# Mutating an antibody Fv against a Clostridium DUF1292 protein

The target is a DUF1292 domain-containing protein from Clostridium.

Target sequence: MGDYKIIQIIPNTKEIYSEYISEENGDFTLPIVCFALVEYDDGSRKVIPMDIDVDGTVGPKGSDFIGITNYKIGKL

Starting antibody Fv, numbered sequentially along each chain: VH: EVQLQESGAELMKPGASVKISCKATGYTYEQNPIEWIKQRPGHSLEWIGEIDIDKGDAYYNEKVKGKVTFTADASSNTAYMQLSSLTSEDSAVYYCARYLSVSAYWGQGTTLTVSS VL: DIELTQSPATLSVTPGDSVSLSCRASQSSEFPVHWYQQKSHESPRLLIKYYSMRDSGIPSRFSGSGSGTDFTLSINSVETEDFGVYFCQQNSLDGWTFGGGTKLDIK

Structure prediction before any mutation:
């Protein structure tokens, strides 16, 4: 997906996480803090989960995303 | 090495109660819950629920409400499952399991037989 | 609630055959699908995690694939040690769901 703009934010009230696995960074999770209704350049719209990185950056699923999990998994 | 050791087999009468234990050993930084799974002979696996050993928070499959109670002892890293008002439908192997970042670990299973 | 339907219920094969086991979810989700092997009188063993990743020590003849609602475990050139029951599993907000299992039998 290309660039998008956020139309609406809905806070997440459930204990769910984005999970990431790569050879370089291992297995880790980031909290899902909200869901965003987004609109792409072609006018299409989608609801996407937004997680928060350790540096406080909030964004959509990044590279190496493997799925949503109910479990917080600590880093190595 | 991460290991889950369950208590031994139980032979019980209908109407009784039983408590099955699951002791987690081995070093890990992760504090993921202990999962409890039932398997009747010749049947699939059925998730009963989970308990966080450190917080004591328990979550149950709605199908088992009133049948099962989870407790835990954080100092011994042990989870417990109590089954009440036993019937023949409770005869099964009961597994505990724990998902960590590297793999899933399963206990050896506790066979419960309920017969008159 | 998500239901996982596995097919076939039983699959009879000769060692050396290649097989595919199907797992179908009642609806799509972002929760990963995992596969387990259970041999007679043993605890389940994790085979494939996160759709397609082999767990440590799992032979390369096992592979997983799929997305959306349709997932497949493939065993290339079945060996005698592979006979047993195979389960798919997926989490949801309501907990864990297992498929009904596929029994892999010797023909």
């Amino acid at each position: 997906m290309g660039d998008y703009k956020i139309i609406q934010i809905i806070p997440n009230t459930k204990e769910i996480y984005s999970e990431y696995i790569s050879e370089e960074n291992g297995d880790f999770t980031l909290p899902i803090v909200c869901f965003a209704l987004v609109e792409y350049d072609d006018g299409s719209r989608k609801v996407i989960p937004m997680d928060i990185d350790v540096d406080g950056t909030v964004g959509p699923k990044g590279s190496d995303f493997i799925g949503i999990t109910n479990y917080k998994i600590g880093k190595l | 090495e991460v290991q889950l050791q369950e208590s031994g087999a139980e032979l019980m009468k209908p109407g009784a109660s039983v408590k099955i234990s699951c002791k987690a050993t081995g070093y890990t930084y992760e504090q993921n819950p202990i999962e409890w799974i039932k398997q009747r002979p010749g049947h699939s696996l059925e998730w009963i629920g989970e308990i966080d050993i450190d917080k004591g928070d328990a979550y149950y499959n709605e199908k088992v409400k009133g049948k099962v109670t989870f407790t835990a002892d954080a100092s011994s890293n042990t989870a417990y499952m109590q089954l009440s008002s036993l019937t023949s439908e409770d005869s099964a192997v009961y597994y505990c399991a724990r998902y960590l970042s590297v793999s899933a670990y399963w206990g050896q299973g506790t066979t419960l037989t309920v017969s008159s | 609630d998500i239901e996982l339907t596995q097919s076939p219920a039983t699959l009879s094969v000769t060692p050396g055959d290649s097989v595919s086991l199907s797992c179908r979810a009642s609806q799509s989700s972002e929760f990963p699908v995992h596969w387990y092997q259970q041999k007679s009188h043993e605890s389940p063993r994790l085979l494939i995690k996160y759709y397609s990743m082999r767990d440590s020590g799992i032979p390369s003849r096992f592979s997983g694939s799929g997305s959306g609602t349709d997932f497949t475990l493939s065993i290339n050139s079945v060996e005698t040690e592979d006979f047993g029951v195979y389960f798919c599993q997926q989490n949801s907000l309501d907990g864990w769901t297992f498929g009904g299992g596929t029994k892999l039998d010797i023909k």

Every structure and every change in binding described here is a computed prediction, and none is a measurement.

## Variant 1

Q: Heavy-chain S101 rests against target D27, and light-chain L93 against target K14. What are S101H and L93D together likely to do to binding?

A: Likely diminish it, so the starting sequence remains the working design. The variant cannot be placed reliably on the target, leaving no contacts to explain the loss.

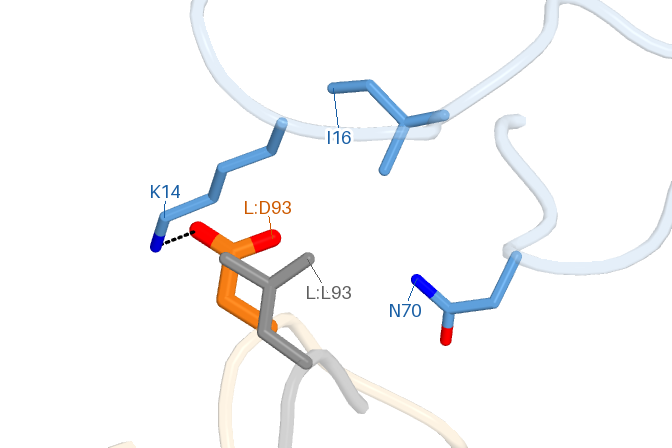
Light-chain L93D near target K14, I16 and N70, with the old side chain gray, the new one orange and target residues blue. Dashes in these pictures mark polar contacts in a single prediction; the text goes by what most predictions agree on, which may be fewer bonds.

## Variant 2

Q: Heavy-chain N32 grazes target K72 and I73. Light-chain Y50 hydrogen-bonds to target E19 and lies against E19, I21 and I66. Would you expect N32K with Y50N to help the binder engage?

A: No, the pair should hinder engagement, and it is dropped. No dependable pose emerges. Losing the tyrosine ring may be costly, but the lysine could also contribute.

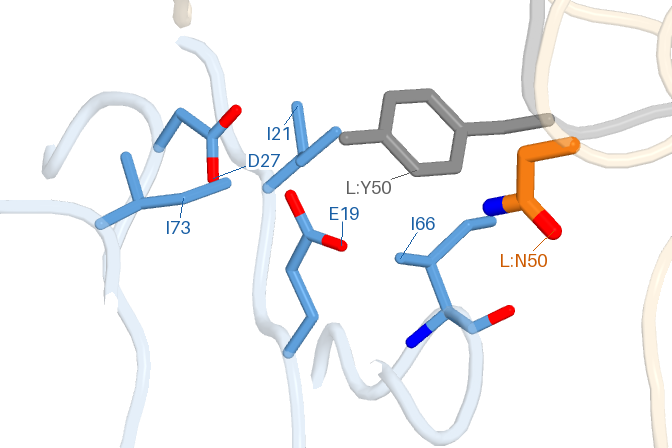
Light-chain Y50N, overlaid on the earlier pose, with target E19, I21 and I66.

## Variant 3

Q: Light-chain L93, in CDR-L3, contacts target K14. Would L93V likely compromise the binder's hold?

A: Unlikely; the hold would probably tighten, and L93V enters the working design. Valine touches both K14 and I16 of the target, suggesting that a shorter, branched hydrophobic group fits better. Light-chain N91 gains a hydrogen bond to target N70, light-chain F31 loses contact with that residue, and light-chain E30 reaches target F65.

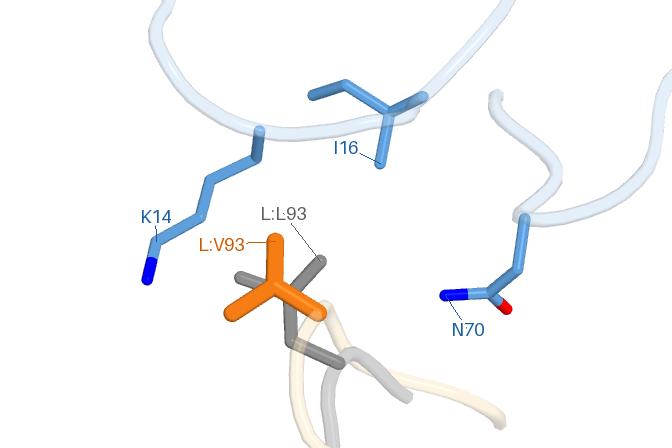
Light-chain L93V with target K14, I16 and N70.

## Variant 4

Q: Heavy-chain Q31, in CDR-H1, has no lasting target contact. What's Q31N likely to do to binding?

A: Likely nothing, and glutamine stays. The shorter amide makes no consistent contact either.

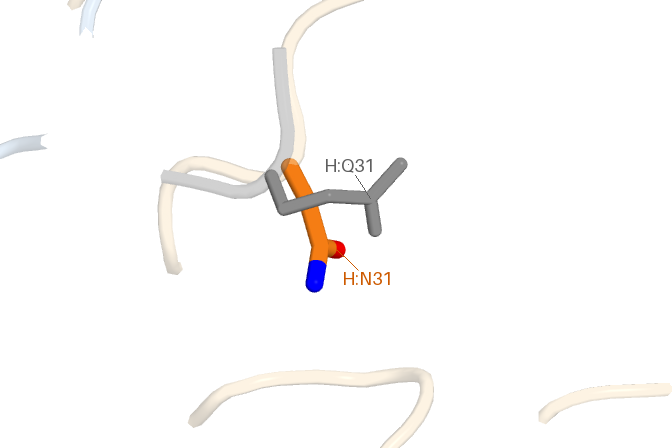
Heavy-chain Q31N, with no target residue near enough to draw.

## Variant 5

Q: Heavy-chain Y29 brushes target K75 and L76, while light-chain V93 sits against target K14 and I16. Would you expect Y29I with V93Q to help?

A: No, they should hinder engagement, and neither is kept. The isoleucine finds no stable contact, and the glutamine touches only target K14. The binder shifts, adding a salt bridge from heavy-chain K55 to target E15 and a hydrogen bond from heavy-chain S101 to target E19. These apparently fail to repay the lost packing.

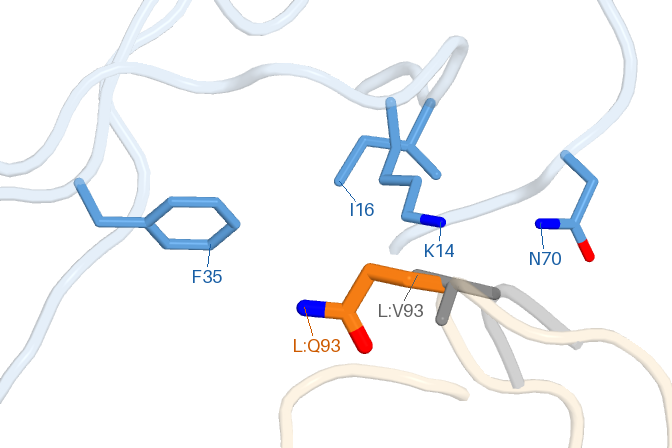
Light-chain V93Q with target K14, I16, F35 and N70.

## Variant 6

Q: Light-chain E30 forms a salt bridge with target K61, touches F65 and I68, and bonds backbone to backbone with I68. Light-chain W96 hydrogen-bonds to target Y71. Would E30W with W96I likely compromise the hold?

A: Unlikely; the hold probably stays about the same, and the pair is set aside. The new tryptophan keeps the backbone bond and spreads across target K46, I48, P49, K61, F65 and I68, but the isoleucine makes no lasting contact. Among other rearrangements, heavy-chain E35 loses its bond to target Y71 and heavy-chain S101 gains one to target D27. Gains and losses may cancel.

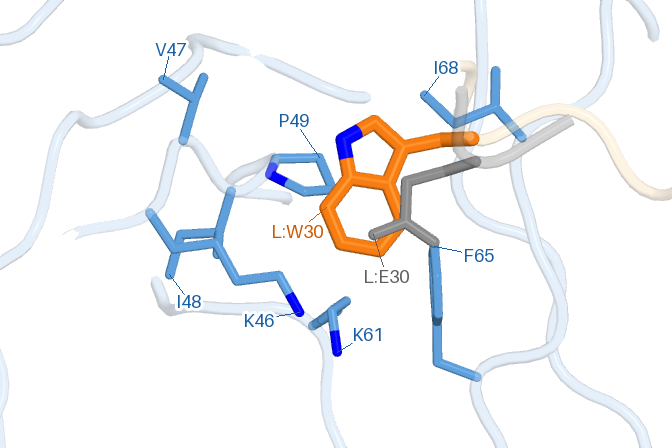
Light-chain E30W with target K46, I48, P49, K61, F65 and I68.

## Variant 7

Q: Light-chain S92 hydrogen-bonds through its backbone to target N70. What's S92T likely to do to binding?

A: Likely diminish it greatly, so serine stays. The backbone bond survives, but light-chain N91 trades its bond to target N70 for contact with Y71, and light-chain V93 loses target I16. The added methyl group may distort CDR-L3.

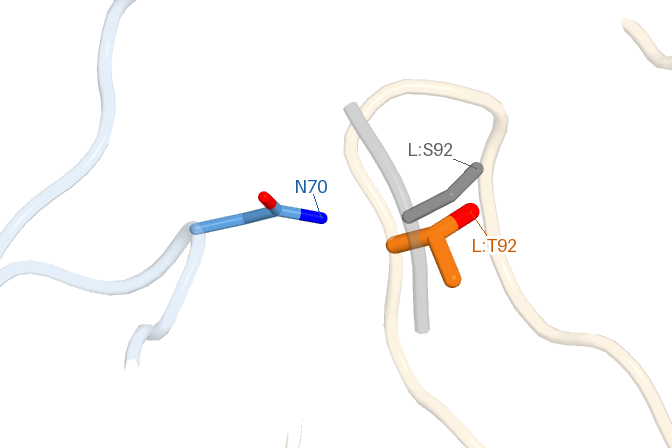
Light-chain S92T with target N70.

## Variant 8

Q: Light-chain Y50, in CDR-L2, bonds to target E19 and covers I21 and I66. Would you expect Y50D to help the binder engage?

A: No, it should hinder engagement severely, and it is discarded. Without a reliable pose we can only infer why: aspartate removes the ring and brings negative charge toward target E19.

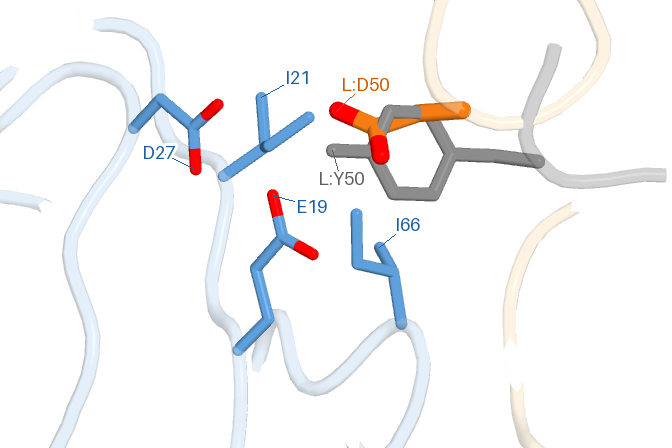
Light-chain Y50D with target E19, I21, D27 and I66.

## Variant 9

Q: Heavy-chain E35 hydrogen-bonds to target Y71, and light-chain E30 contacts target K61, F65 and I68. Would E35L with E30D likely compromise the hold?

A: Unlikely; it would probably tighten, and both mutations join the working design. Leucine only grazes target Y71. Aspartate keeps the packing and backbone bond with target I68 but gives up F65 and the K61 salt bridge. The contacts do not explain the gain. Removing a partly buried charge at heavy-chain 35 might help, but neither mutation is tested alone.

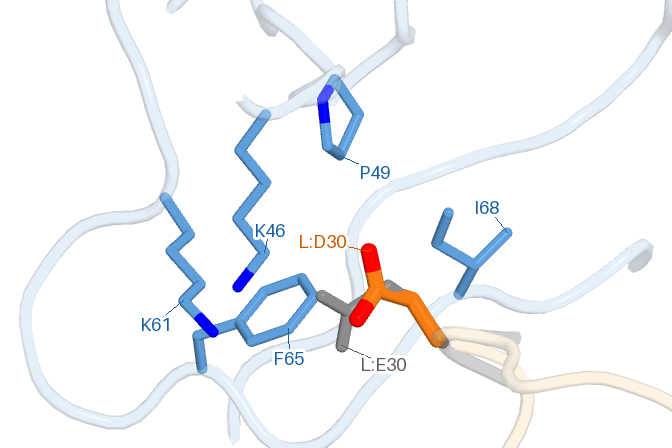
Light-chain E30D with target K61, F65 and I68.

## Variant 10

Q: Heavy-chain Q31 still lacks a stable target contact. What's Q31N likely to do in this new background?

A: Likely nothing, and it is not adopted. Neither amide engages the target, which presumably makes its length unimportant.

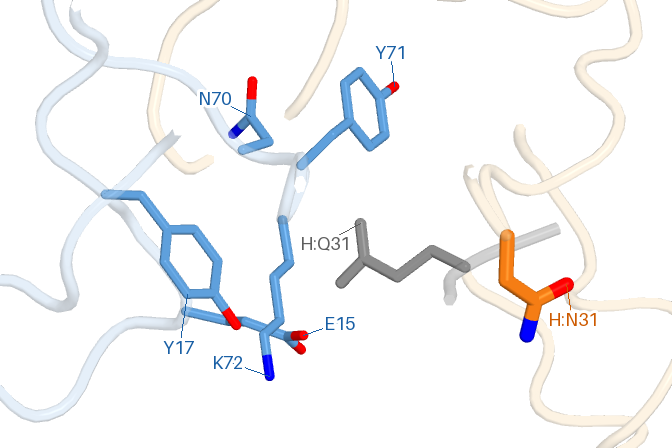
Heavy-chain Q31N with target E15, Y17, N70, Y71 and K72.

## Variant 11

Q: Heavy-chain E50, in CDR-H2, touches and hydrogen-bonds to target Y71. Would you expect E50I to help?

A: No, it should greatly hinder engagement, so glutamate stays. The pose is uncertain, but an isoleucine side chain cannot accept a hydrogen bond from the tyrosine hydroxyl, a plausible cause.

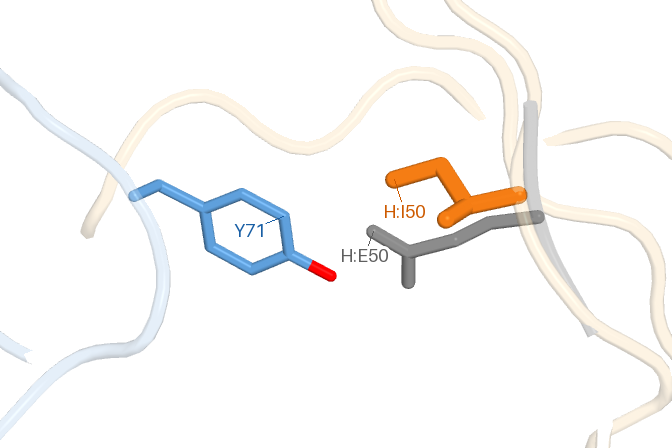
Heavy-chain E50I, overlaid on the earlier pose, with target Y71.

## Variant 12

Q: Heavy-chain Y99, in CDR-H3, leans on target Y71. Would Y99E likely compromise the hold?

A: Yes, it likely would, and the working design keeps tyrosine. Glutamate still touches target Y71, but a charged, flexible side chain is probably a poorer packing partner than a ring.

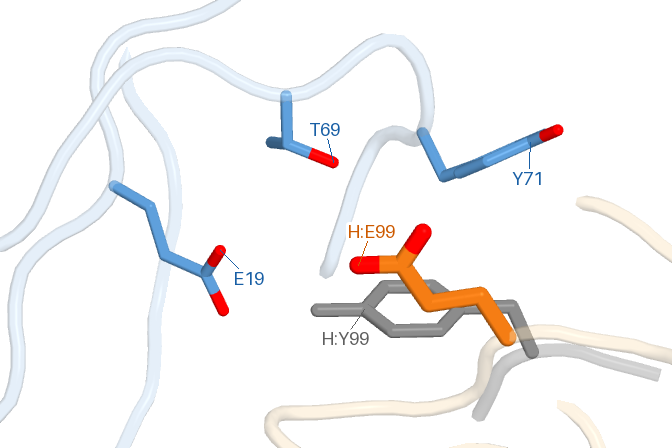
Heavy-chain Y99E with target E19, T69 and Y71.

## Variant 13

Q: Light-chain Y50 now contacts target E19 and I66, still hydrogen-bonding to E19. What's Y50S likely to do to binding?

A: Likely diminish it sharply, and it is rejected. No trustworthy pose results. Serine retains a hydroxyl but probably lacks the reach and surface that the ring supplies.

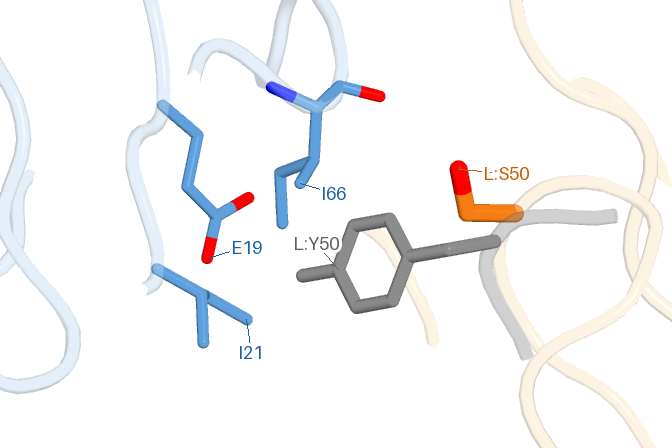
Light-chain Y50S, overlaid on the earlier pose, with target E19, I21 and I66.

## Variant 14

Q: Heavy-chain E30 skims target K72, I73 and G74, while light-chain Y50 meets target E19 and I66. Would you expect heavy-chain E30Q with light-chain Y50K to help?

A: No, engagement should suffer badly, and both are dropped. Glutamine touches target G74. Lysine forms a salt bridge with target D64, bonds to the I21 backbone and contacts I66. The binder shifts, however: heavy-chain E50 switches its bond from target Y71 to N70, and light-chain D30 leaves target I68. The new contacts seem poor substitutes for those anchors.

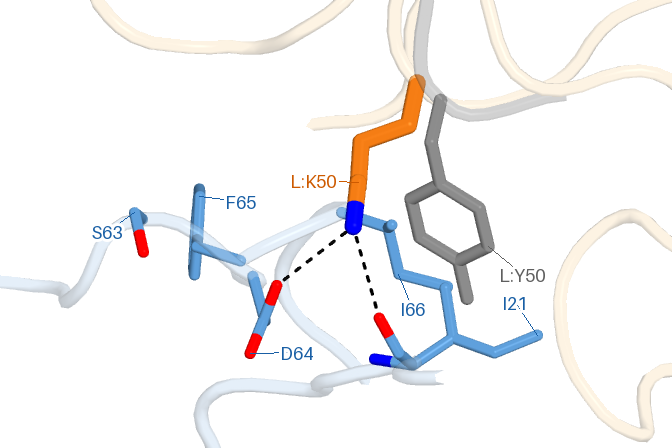
Light-chain Y50K, with the old binder overlaid on the new pose, near target I21, D64 and I66.

## Variant 15

Q: Light-chain D30, in CDR-L1, touches target I68 and shares a backbone hydrogen bond with it. Would D30W likely compromise the hold?

A: Unlikely; the hold would probably tighten, and D30W enters the working design. Tryptophan keeps that bond, adds one to the backbone of target V47, and covers target K46, I48, P49, K61, F65 and I68. Heavy-chain S101 also gains contact with target D27 and I73.

The broad indole probably suits this patch of hydrophobic residues and lysine carbon chains. That hints that W96I masked a benefit in variant 6, although the backgrounds differ.

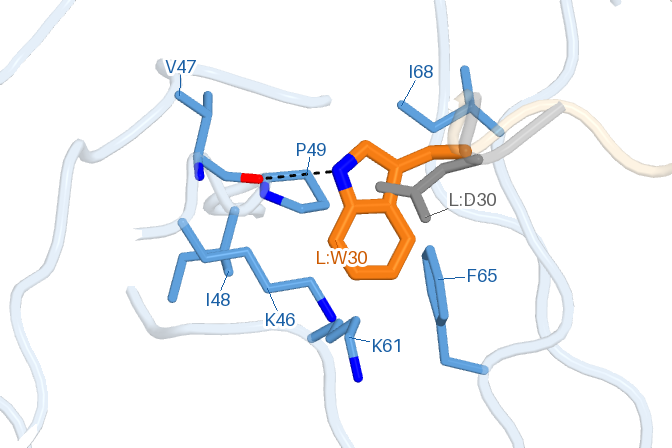
Light-chain D30W with target K46, V47, I48, P49, K61, F65 and I68.

## Variant 16

Q: Heavy-chain Y99 lies against target Y71, and the backbone of light-chain S92 bonds to target N70. What are Y99R and S92F likely to do to binding?

A: Likely diminish it greatly, so neither is retained. Arginine still meets target Y71, but phenylalanine loses the bond and merely brushes target N70. Heavy-chain E50 and S101 lose packing too. Crowding at light-chain 92 would fit variant 7, though either mutation could be responsible.

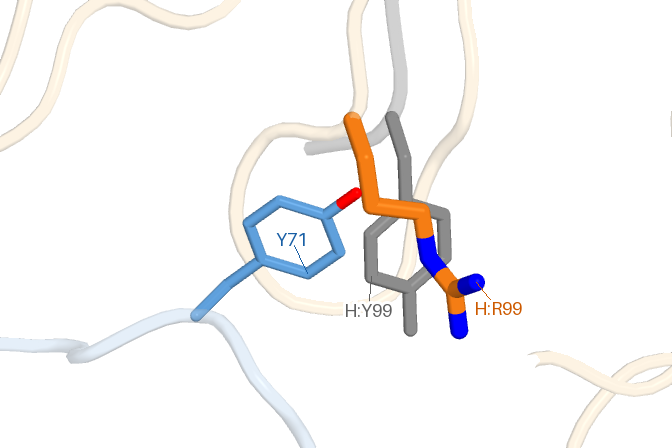
Heavy-chain Y99R with target Y71.

## Variant 17

Q: Heavy-chain E30 now has no persistent target contact. Would you expect E30T to help?

A: No, predicted engagement seems unaffected, and glutamate stays. Threonine finds no steady partner either. Heavy-chain V102 gains target I21 while heavy-chain S101 loses target I73, apparently with little net effect.

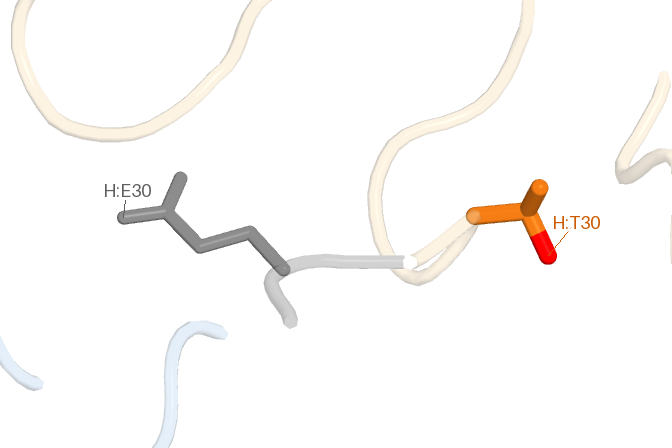
Heavy-chain E30T, with the old binder overlaid on the new pose and no target residue near enough to draw.

## Variant 18

Q: Light-chain Y50 bonds to target E19 and covers I21 and I66, while light-chain V93 touches target K14 and I16. Would Y50R with V93Y likely compromise the hold?

A: Yes, likely severely, and the pair is discarded. Arginine keeps the same packing partners and forms salt bridges with target E19 and D27. The new tyrosine meets target I16 and F35, and light-chain D94 pairs with target K14. However, light-chain W30 loses its bond to target V47, and heavy-chain S101 leaves target D27. The contacts alone hardly explain so large a loss; burying charge or accommodating extra bulk may be costly.

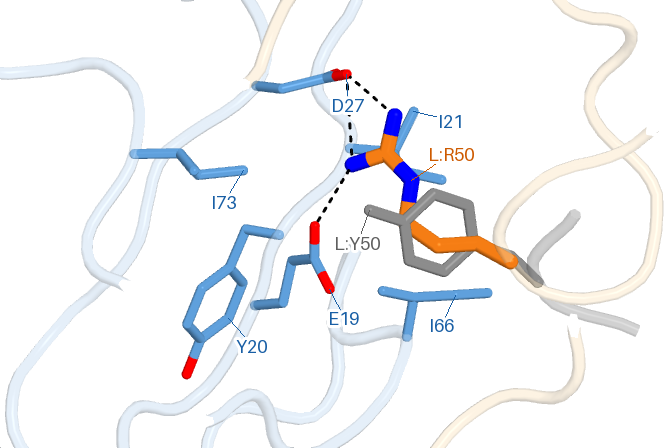
Light-chain Y50R with target E19, I21, D27 and I66.

## What this target wants from a binder

The best design comes from variant 15. It carries heavy-chain E35L and light-chain E30W and L93V, and is predicted to bind far better than the start, with a confidently modelled interface.

Final sequence: VH: EVQLQESGAELMKPGASVKISCKATGYTYEQNPILWIKQRPGHSLEWIGEIDIDKGDAYYNEKVKGKVTFTADASSNTAYMQLSSLTSEDSAVYYCARYLSVSAYWGQGTTLTVSS VL: DIELTQSPATLSVTPGDSVSLSCRASQSSWFPVHWYQQKSHESPRLLIKYYSMRDSGIPSRFSGSGSGTDFTLSINSVETEDFGVYFCQQNSVDGWTFGGGTKLDIK

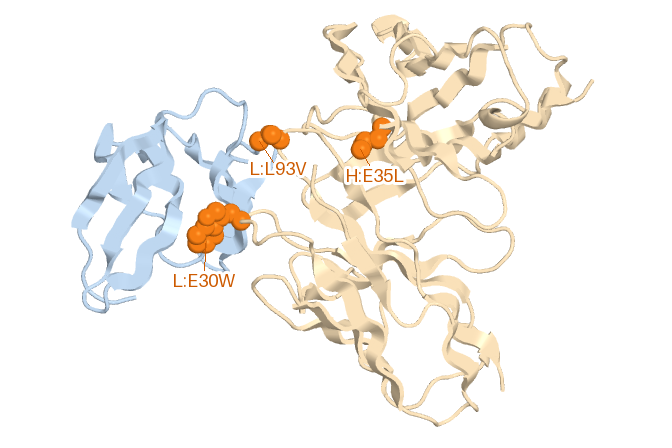
The final complex, with the target pale blue, the binder pale orange and side chains that differ from the start as orange spheres.

The predictions favor tryptophan at light-chain 30, covering the target patch around I48 and F65 while its backbone bonds to I68. At light-chain 50 they favor tyrosine, which combines a hydrogen bond to target E19 with packing against I21 and I66. In CDR-L3 they favor compact side chains: serine at light-chain 92 beside target N70, and valine at light-chain 93 against target K14 and I16.

Around target Y71, the favored arrangement has hydrogen bonds from heavy-chain E50 and light-chain W96, with packing from heavy-chain N32, P33 and an aromatic Y99. Leucine at heavy-chain 35 is compatible with this, though its own contribution is unresolved. Heavy-chain 30 and 31 appear to offer little.

The predictions argue against enlarging light-chain 92, making heavy-chain 50 hydrophobic, placing charge at heavy-chain 99, or trading light-chain Y50 for a small or charged residue, even one that adds salt bridges.